The chemical problem at this site is to cover a mixed surface, where basic side chains, a histidine and an aspartate lie among hydrophobic residues and loop backbone. A binder has to bury the greasy parts without stranding the polar ones. The target was a GIY-YIG domain-containing protein from Archaeoglobales, possibly just one domain of it, and the binder was a nanobody. All structures and outcomes here were computed, and none was measured at the bench.

Target sequence: MVKGRSYILVLKLDRESIVEVGALGKIVFKPGYYLYVGSAKVGVSRICRHFRREKKLKWHIDYLSVVAEPLHAYLFHREECDVAAMLAERFECIPRFGCSDCLCRSHLFYSAKLPTFHAPILRPEDCR

Starting nanobody: QVQLQESGGGLVQPGGSLRLSCAASGSISDFHYMGWYRQPPGKQREWVATIFNEGIRIYADSVKGRFAISRDNAKNTVYLQMNDLKPEDTAVYYCNAYRTSELSWGQGTQVTVSS

Co-folded model of the target and the binder:
């Protein structure tokens, strides 16, 4: 059975923030942890970009990462939308975030506590 | 389907070292990643280390600083150097590899850390 490659990026937001997220407009983000689902099919270096401070605002997640600190990413041997569906069963979502043409409600989720997963972990220091 | 074969397991005293090998039946230069997992007695399989084709290496917190993953493309082999071994490192160690949307697993090699 063929499976894709995806990741969950975990970000920490220390204080409530209002962020202009491109075409989605202004969104109020409460403090806590955010789980962003992305594709890893182009390689692990794409994930490492999220840990760098200097980047162009291209994707919805780029706007959030201005105020939220990326902590680490969990790696999965699963399709991106399958991982998003898994998260939707357990975490509240930020609607329409990062999902322009899929059936998913969102690729960004919220947790008040630091979530953990049984999966390989990529940390900022691994990208040096 | 790529076949993977682990070797190098055995009985070792606490504080000792072992080097595990994982030989692939074909070229490993095209793999997106290769890695090591382990299954301790009575527990679920857990991730240990991964080496990506891009050269990035990642490790579980429990082994960071003690274990080192590496590869030798000429020998189509991935290694796990295990130093400062502890009784909790006792497990069956499995190699895996991901290539072209296909995930392959080895048969496993037993590592026992005991006085």
């Amino acid at each position: 059975m063929v499976k894709g490659r995806s990741y969950i990026l975990v970000l920490k937001l220390d204080r409530e923030s209002i962020v202009e997220v491109g075409a989605l407009g202004k969104i109020v983000f409460k403090p806590g942890y955010y789980l962003y689902v992305g594709s890893a099919k182009v390689g692990v270096s794409r994930i490492c970009r999220h840990f760098r401070r200097e980047k162009k605002l291209k994707w919805h997640i780029d706007y959030l990462s201005v105020v939220a600190e990326p902590l680490h990413a969990y790696l999965f041997h699963r399709e991106e939308c399958d991982v998003a569906a898994m998260l939707a069963e357990r975490f509240e979502c930020i609607p329409r975030f990062g999902c322009s043409d899929c059936l998913c409600r969102s690729h960004l989720f919220y947790s008040a506590k630091l979530p953990t997963f049984h999966a390989p972990i990529l940390r900022p220091e691994d990208c040096r | 389907q790529v076949q993977l074969q682990e070797s190098g397991g055995g009985l070792v005293q606490p504080g000792g070292s072992l080097r595990l090998s994982c030989a692939a039946s074909g070229s490993i230069s095209d793999f997106h990643y290769m890695g090591w997992y382990r299954q301790p007695p009575g527990k679920q399989r857990e991730w240990v280390a991964t080496i990506f084709n891009e050269g990035i290496r990642i490790y579980a917190d429990s082994v960071k600083g003690r274990f080192a993953i590496s590869r030798d493309n000429a020998k189509n082999t991935v290694y796990l150097q295990m130093n400062d071994l502890k009784p909790e490192d006792t497990a069956v160690y499995y190699c895996n590899a991901y290539r072209t949307s296909e995930l392959s697993w080895g048969q496993g090699t037993q590592v026992t850390v005991s006085s």

Residues are numbered sequentially along each chain, not by an antibody scheme. In the starting model, the binder's CDR2 laid F52, I56 and I58 across target V44, L75, L122 and D126, while binder E54 hydrogen-bonded to the backbone of V44. From the framework, W47 rested on target P120 and I121, and D61 formed a salt bridge with target R123. H32 in CDR1 and Y98 and L103 in CDR3 covered target R5 and H77. This nanobody was the first baseline, the best design so far, against which each new one was compared.

## Design 1: S101K

S101K, in CDR3, left predicted binding essentially unchanged. The serine had only grazed target M1, V2 and K3, and the lysine grazed V2 alone. Neither side chain seemed to contribute much at this edge, and the serine stayed.

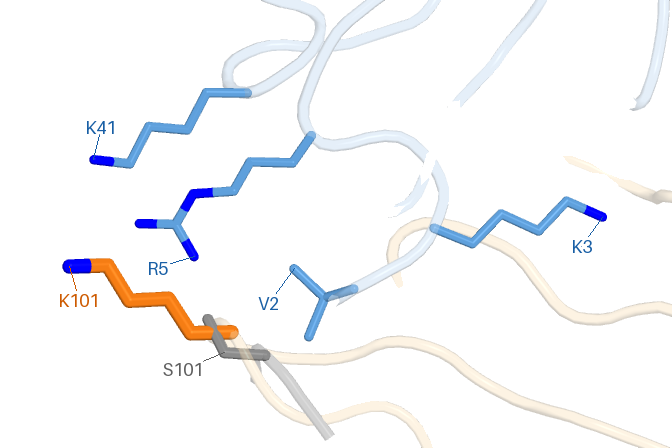
S101K near target V2, K3, R5 and K41, with the old side chain gray, the new one orange and target residues blue, as in all close-ups. Throughout, dashed lines are the polar contacts of just the one model drawn; a bond that most other predictions lack is treated as absent in the text.

## Design 2: I58L/L103D

With I58L/L103D, the modelled interface deteriorated sharply. In the baseline, I58 of CDR2 lay against target L122 and D126, and L103 of CDR3 against target H77. The variant could not be placed reliably, so it offered no new contacts to read. Either the shifted branch point at 58 or the charge at 103 could have been responsible, and neither was kept.

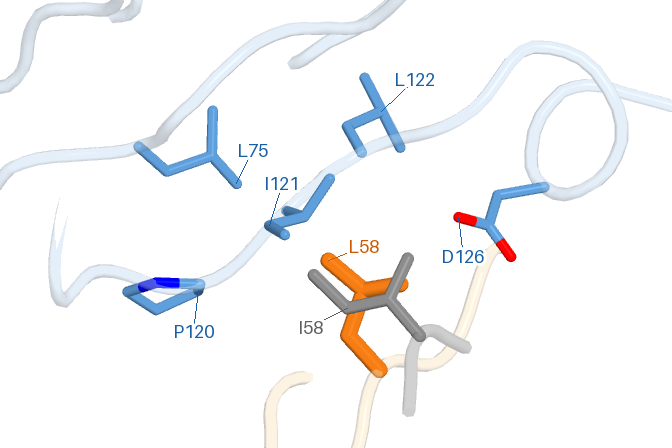
I58L beside target L75, P120, I121, L122 and D126.

## Design 3: T50V/E54M

The CDR2 pair T50V/E54M greatly reduced predicted binding. T50 had just brushed target P120, whereas E54 had both leaned on target V44 and hydrogen-bonded to its backbone. The variant had no dependable binding mode. Losing the carboxylate was a plausible cause, but its effect could not be separated from that of the valine. Both mutations were dropped.

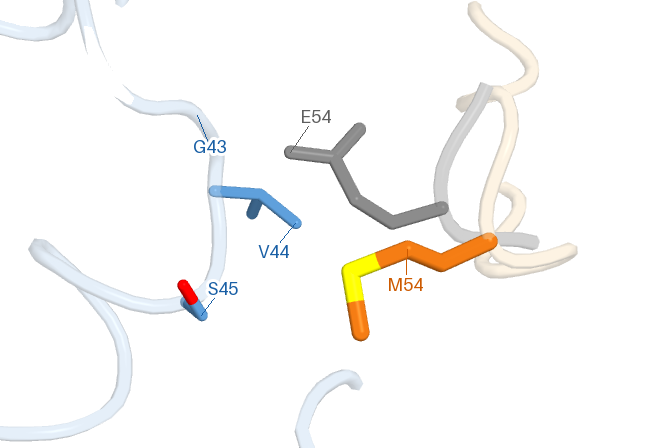
E54M beside target G43, V44 and S45.

## Design 4: I56W

I56W, also in CDR2, caused a large fall in predicted binding. The isoleucine had sat against target V44 and D126, and with tryptophan the complex no longer settled into a credible arrangement. The indole was probably too bulky for that space, and I56 was retained.

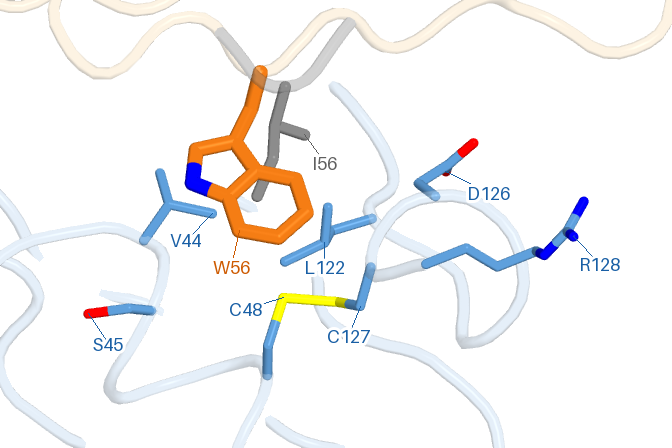
I56W among target V44, S45, C48, L122, D126, C127 and R128.

## Design 5: I58E

I58E made the modelled interface deteriorate severely. The isoleucine's contacts with target L122 and D126 gave way to an unreliable placement of the whole binder. In the original orientation, glutamate would have put a charge against a leucine and close to another carboxylate, which likely explained the result. The baseline stood.

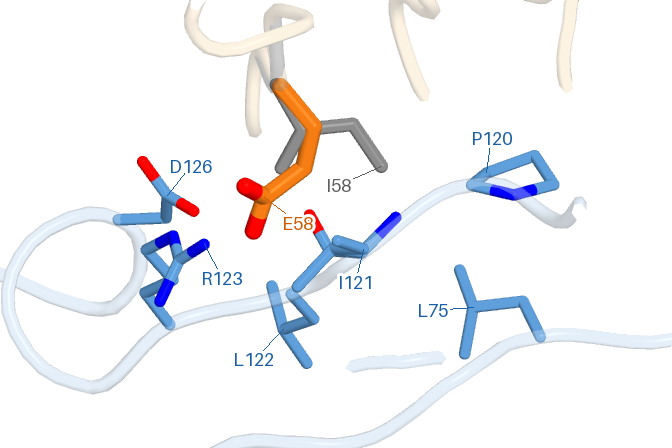
I58E, with the variant laid onto the earlier design's pose, near target L75, P120, I121, L122, R123 and D126.

## Design 6: I58Y

Predicted binding was reduced by I58Y. The nanobody adopted a different orientation, in which the tyrosine left target L122 and D126 for R5, A40 and L75 and hydrogen-bonded to the backbone of S6 and F76. These contacts belonged to another, less favorable binding mode, suggesting that the ring did not fit where isoleucine had been. The mutation was discarded.

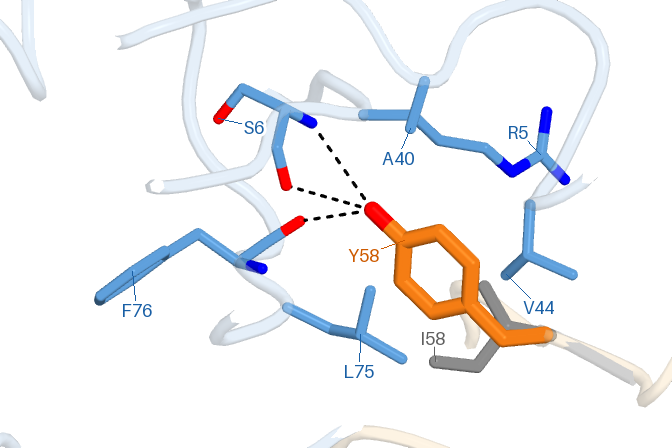
I58Y, with the old binder laid onto the new pose, near target R5, S6, A40, V44, L75 and F76.

## Design 7: E54F/L103E

For E54F/L103E, predicted binding was much reduced. The pair replaced the glutamate that bonded to the backbone of target V44 and the leucine that lay on target H77, and no trustworthy complex emerged. Phenylalanine's side chain could not have made that hydrogen bond, although the new charge at 103 may also have mattered. Neither went forward.

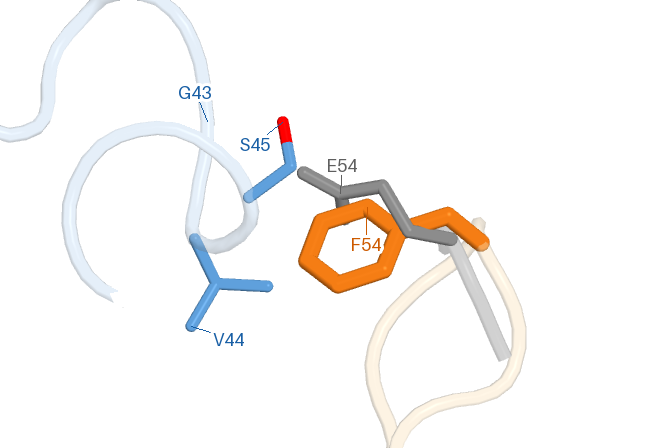
E54F, with the variant laid onto the earlier design's pose, beside target G43, V44 and S45.

## Design 8: E54D

Under E54D, the modelled interface deteriorated markedly. Aspartate kept the charge but lost the hydrogen bond to the backbone of target V44 and made only glancing contact with that residue. Being one methylene shorter, it apparently could not reach, so negative charge alone was not enough. E54 remained.

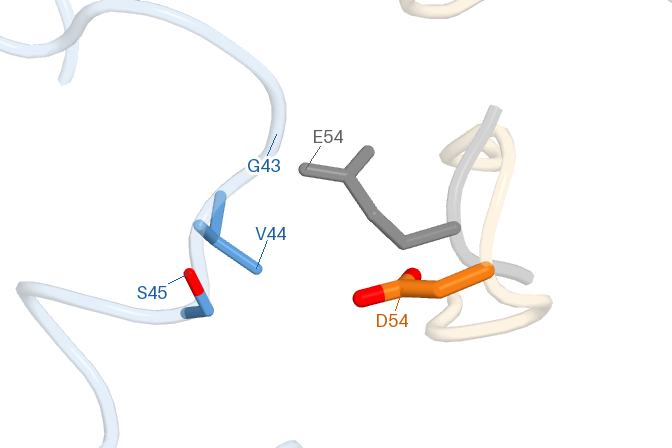
E54D beside target G43, V44 and S45.

## Design 9: Y33H

Y33H, in CDR1, improved predicted binding. The tyrosine had hardly met target H77, while the histidine sat against it and formed a hydrogen bond. The smaller ring presumably brought a polar atom to a more useful distance. This design became the baseline.

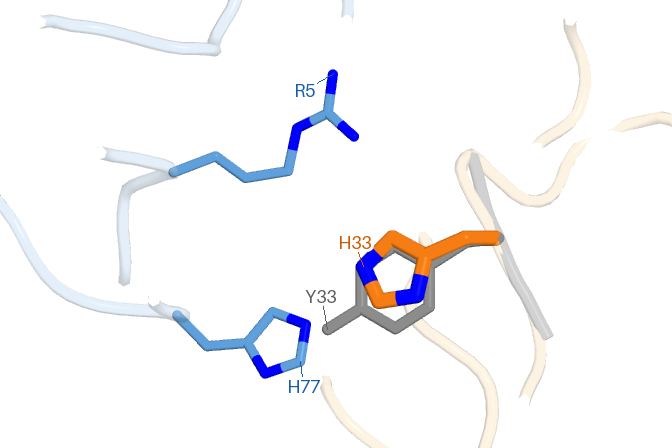
Y33H near target R5 and H77.

## Design 10: H33E

With H33E at the same position, the modelled interface improved again. Glutamate kept a hydrogen bond to target H77 and added a salt bridge with target R5, so one carboxylate served two partners, the likely source of the gain.

Other contacts shifted too. Binder H32 moved from target R5 to V42, binder E54 gained a hydrogen bond to the backbone of S45, and binder Y98 came against K3. Meanwhile, binder W47 lost target I121 and binder I56 lost V44. E33 was carried forward.

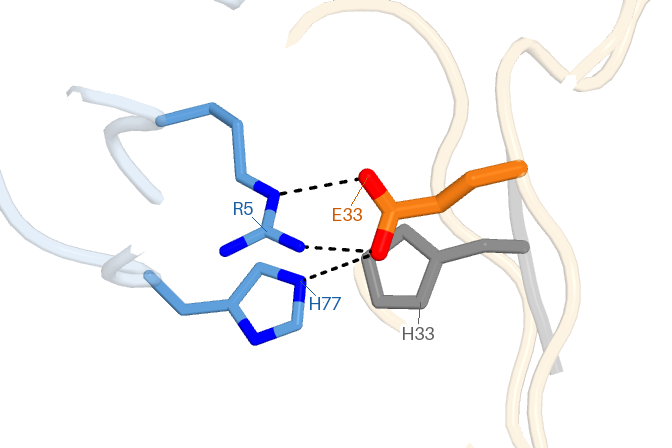
H33E near target R5 and H77.

## Design 11: Y98F

Y98F, in CDR3, made no appreciable difference to predicted binding. The phenyl ring still lay along target K3, G4, R5 and H77, but the tyrosine's hydrogen bond to the K3 backbone and its contact with K41 were gone. The hydroxyl therefore seemed to add little beyond what the ring supplied. The baseline kept Y98.

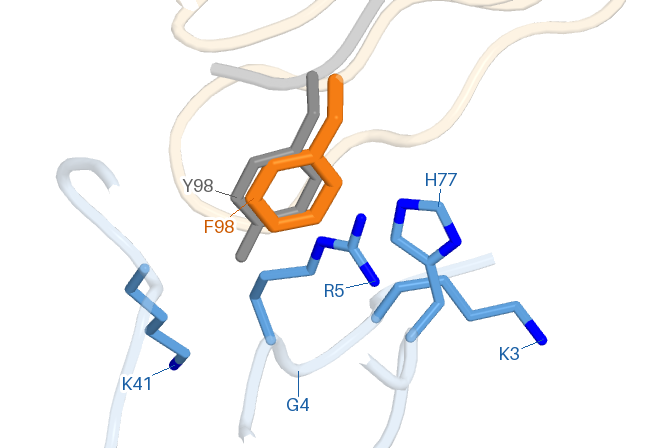
Y98F among target K3, G4, R5, K41 and H77.

## Design 12: I58N/L103P

I58N/L103P reduced predicted binding drastically. I58 had been covering target L122 and D126, and L103 now touched target K3 as well as H77, but the variant's position on the target was too uncertain to interpret. Asparagine would be a poor partner for a leucine, and proline could have distorted CDR3. The two effects were inseparable, and both mutations were set aside.

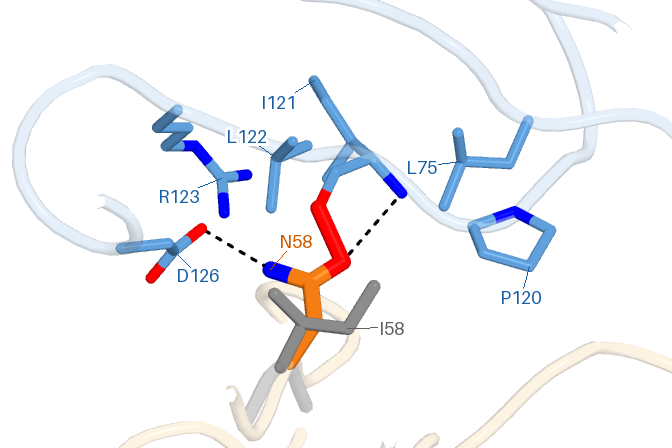
I58N near target L75, P120, I121, L122, R123 and D126.

## Design 13: H32D/R99V

H32D/R99V, spanning CDR1 and CDR3, improved predicted binding. H32 had rested on target V42, whereas D32 only skimmed target R5, and neither residue at 99 made a lasting contact. Binder W47 regained target I121, while binder Y98 lost K41 and binder L103 lost K3.

These contacts did not explain the gain. Together the mutations made the binder more negative, which may have suited the basic surface around target K3 and R5, but neither could be credited alone. Both entered the baseline.

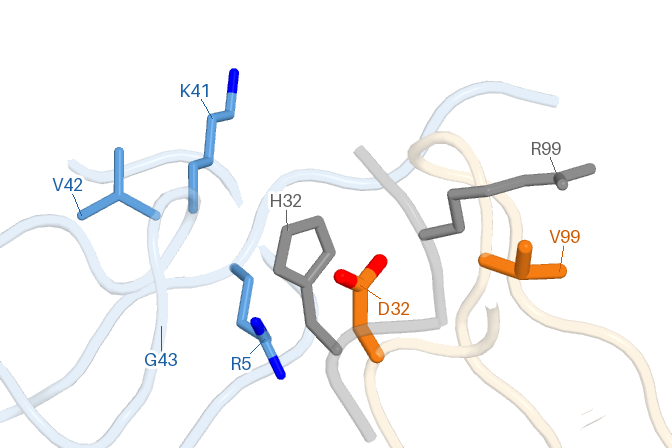
H32D and R99V, with target R5, K41, V42 and G43.

## Design 14: L103A

After L103A, predicted binding was about the same. Alanine gave up the leucine's contact with target H77 and found no replacement. Elsewhere, binder D32 gained target V2, and binder E54 gained G43 and a hydrogen bond to S45. Binder W47 lost I121, I56 lost D126, and Y98 lost its bond to the K3 backbone.

The leucine thus appeared dispensable in this background, though that did not clear the acids or proline tried there in pairs. L103 stayed.

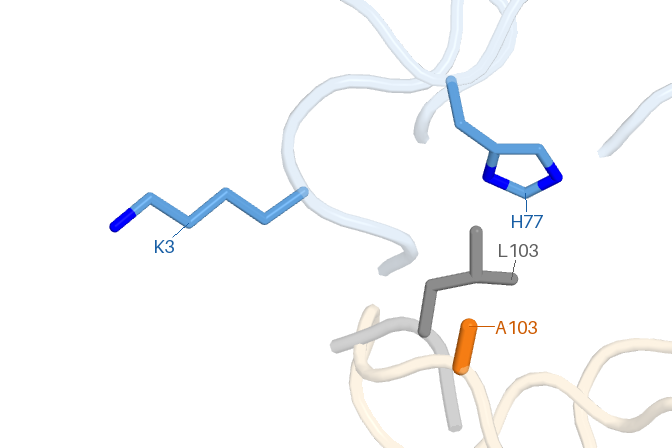
L103A near target K3 and H77.

## Design 15: E54M

When E54M was made on its own, the modelled interface deteriorated. The hydrogen bond to the backbone of target V44 disappeared, methionine found no stable contact, and binder I56 lost target D126. Taken with the aspartate result, this suggested that the position needed both reach and a polar tip. The fall was smaller than with T50V/E54M, but the baselines also differed, so the gap could not be assigned to T50V. E54 was kept.

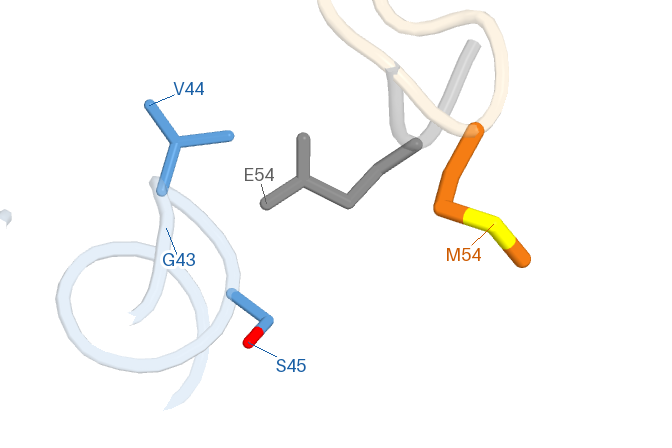
E54M beside target G43, V44 and S45.

## What the target wants

The best overall was design 13, which carried H32D/Y33E/R99V relative to the start. Its predicted binding was greatly improved, and its interface was modelled with confidence.

Final nanobody: QVQLQESGGGLVQPGGSLRLSCAASGSISDFDEMGWYRQPPGKQREWVATIFNEGIRIYADSVKGRFAISRDNAKNTVYLQMNDLKPEDTAVYYCNAYVTSELSWGQGTQVTVSS

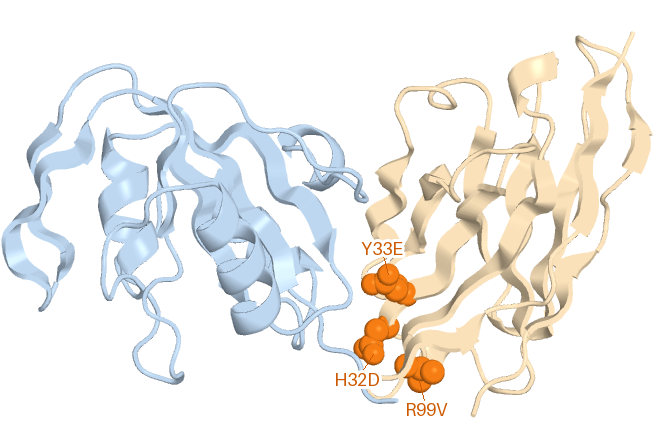
The whole final complex, with the target pale blue, the binder pale orange and the side chains that differ from the start shown as orange spheres.

The predictions favored two binder glutamates: E33, bridging target R5 and H77, and E54, reaching the backbone of target V44. They also favored keeping the compact hydrophobic side chains of I56, against target D126, and I58, against L122 and D126. Binder W47, F52 and D61 held contacts with target P120/I121, V44/L75 and R123 respectively, but were never mutated, and neither was binder K64, whose like charge remained close to R123.

CDR3 looked more tolerant, accepting either tyrosine or phenylalanine at 98, lysine at 101 and alanine at 103, while D32 and V99 were supported only as a pair. The changes the predictions argued against were a shorter acid or a hydrophobic residue at 54, a bulky aromatic at 56 or 58, and an acid at 58, next to target D126.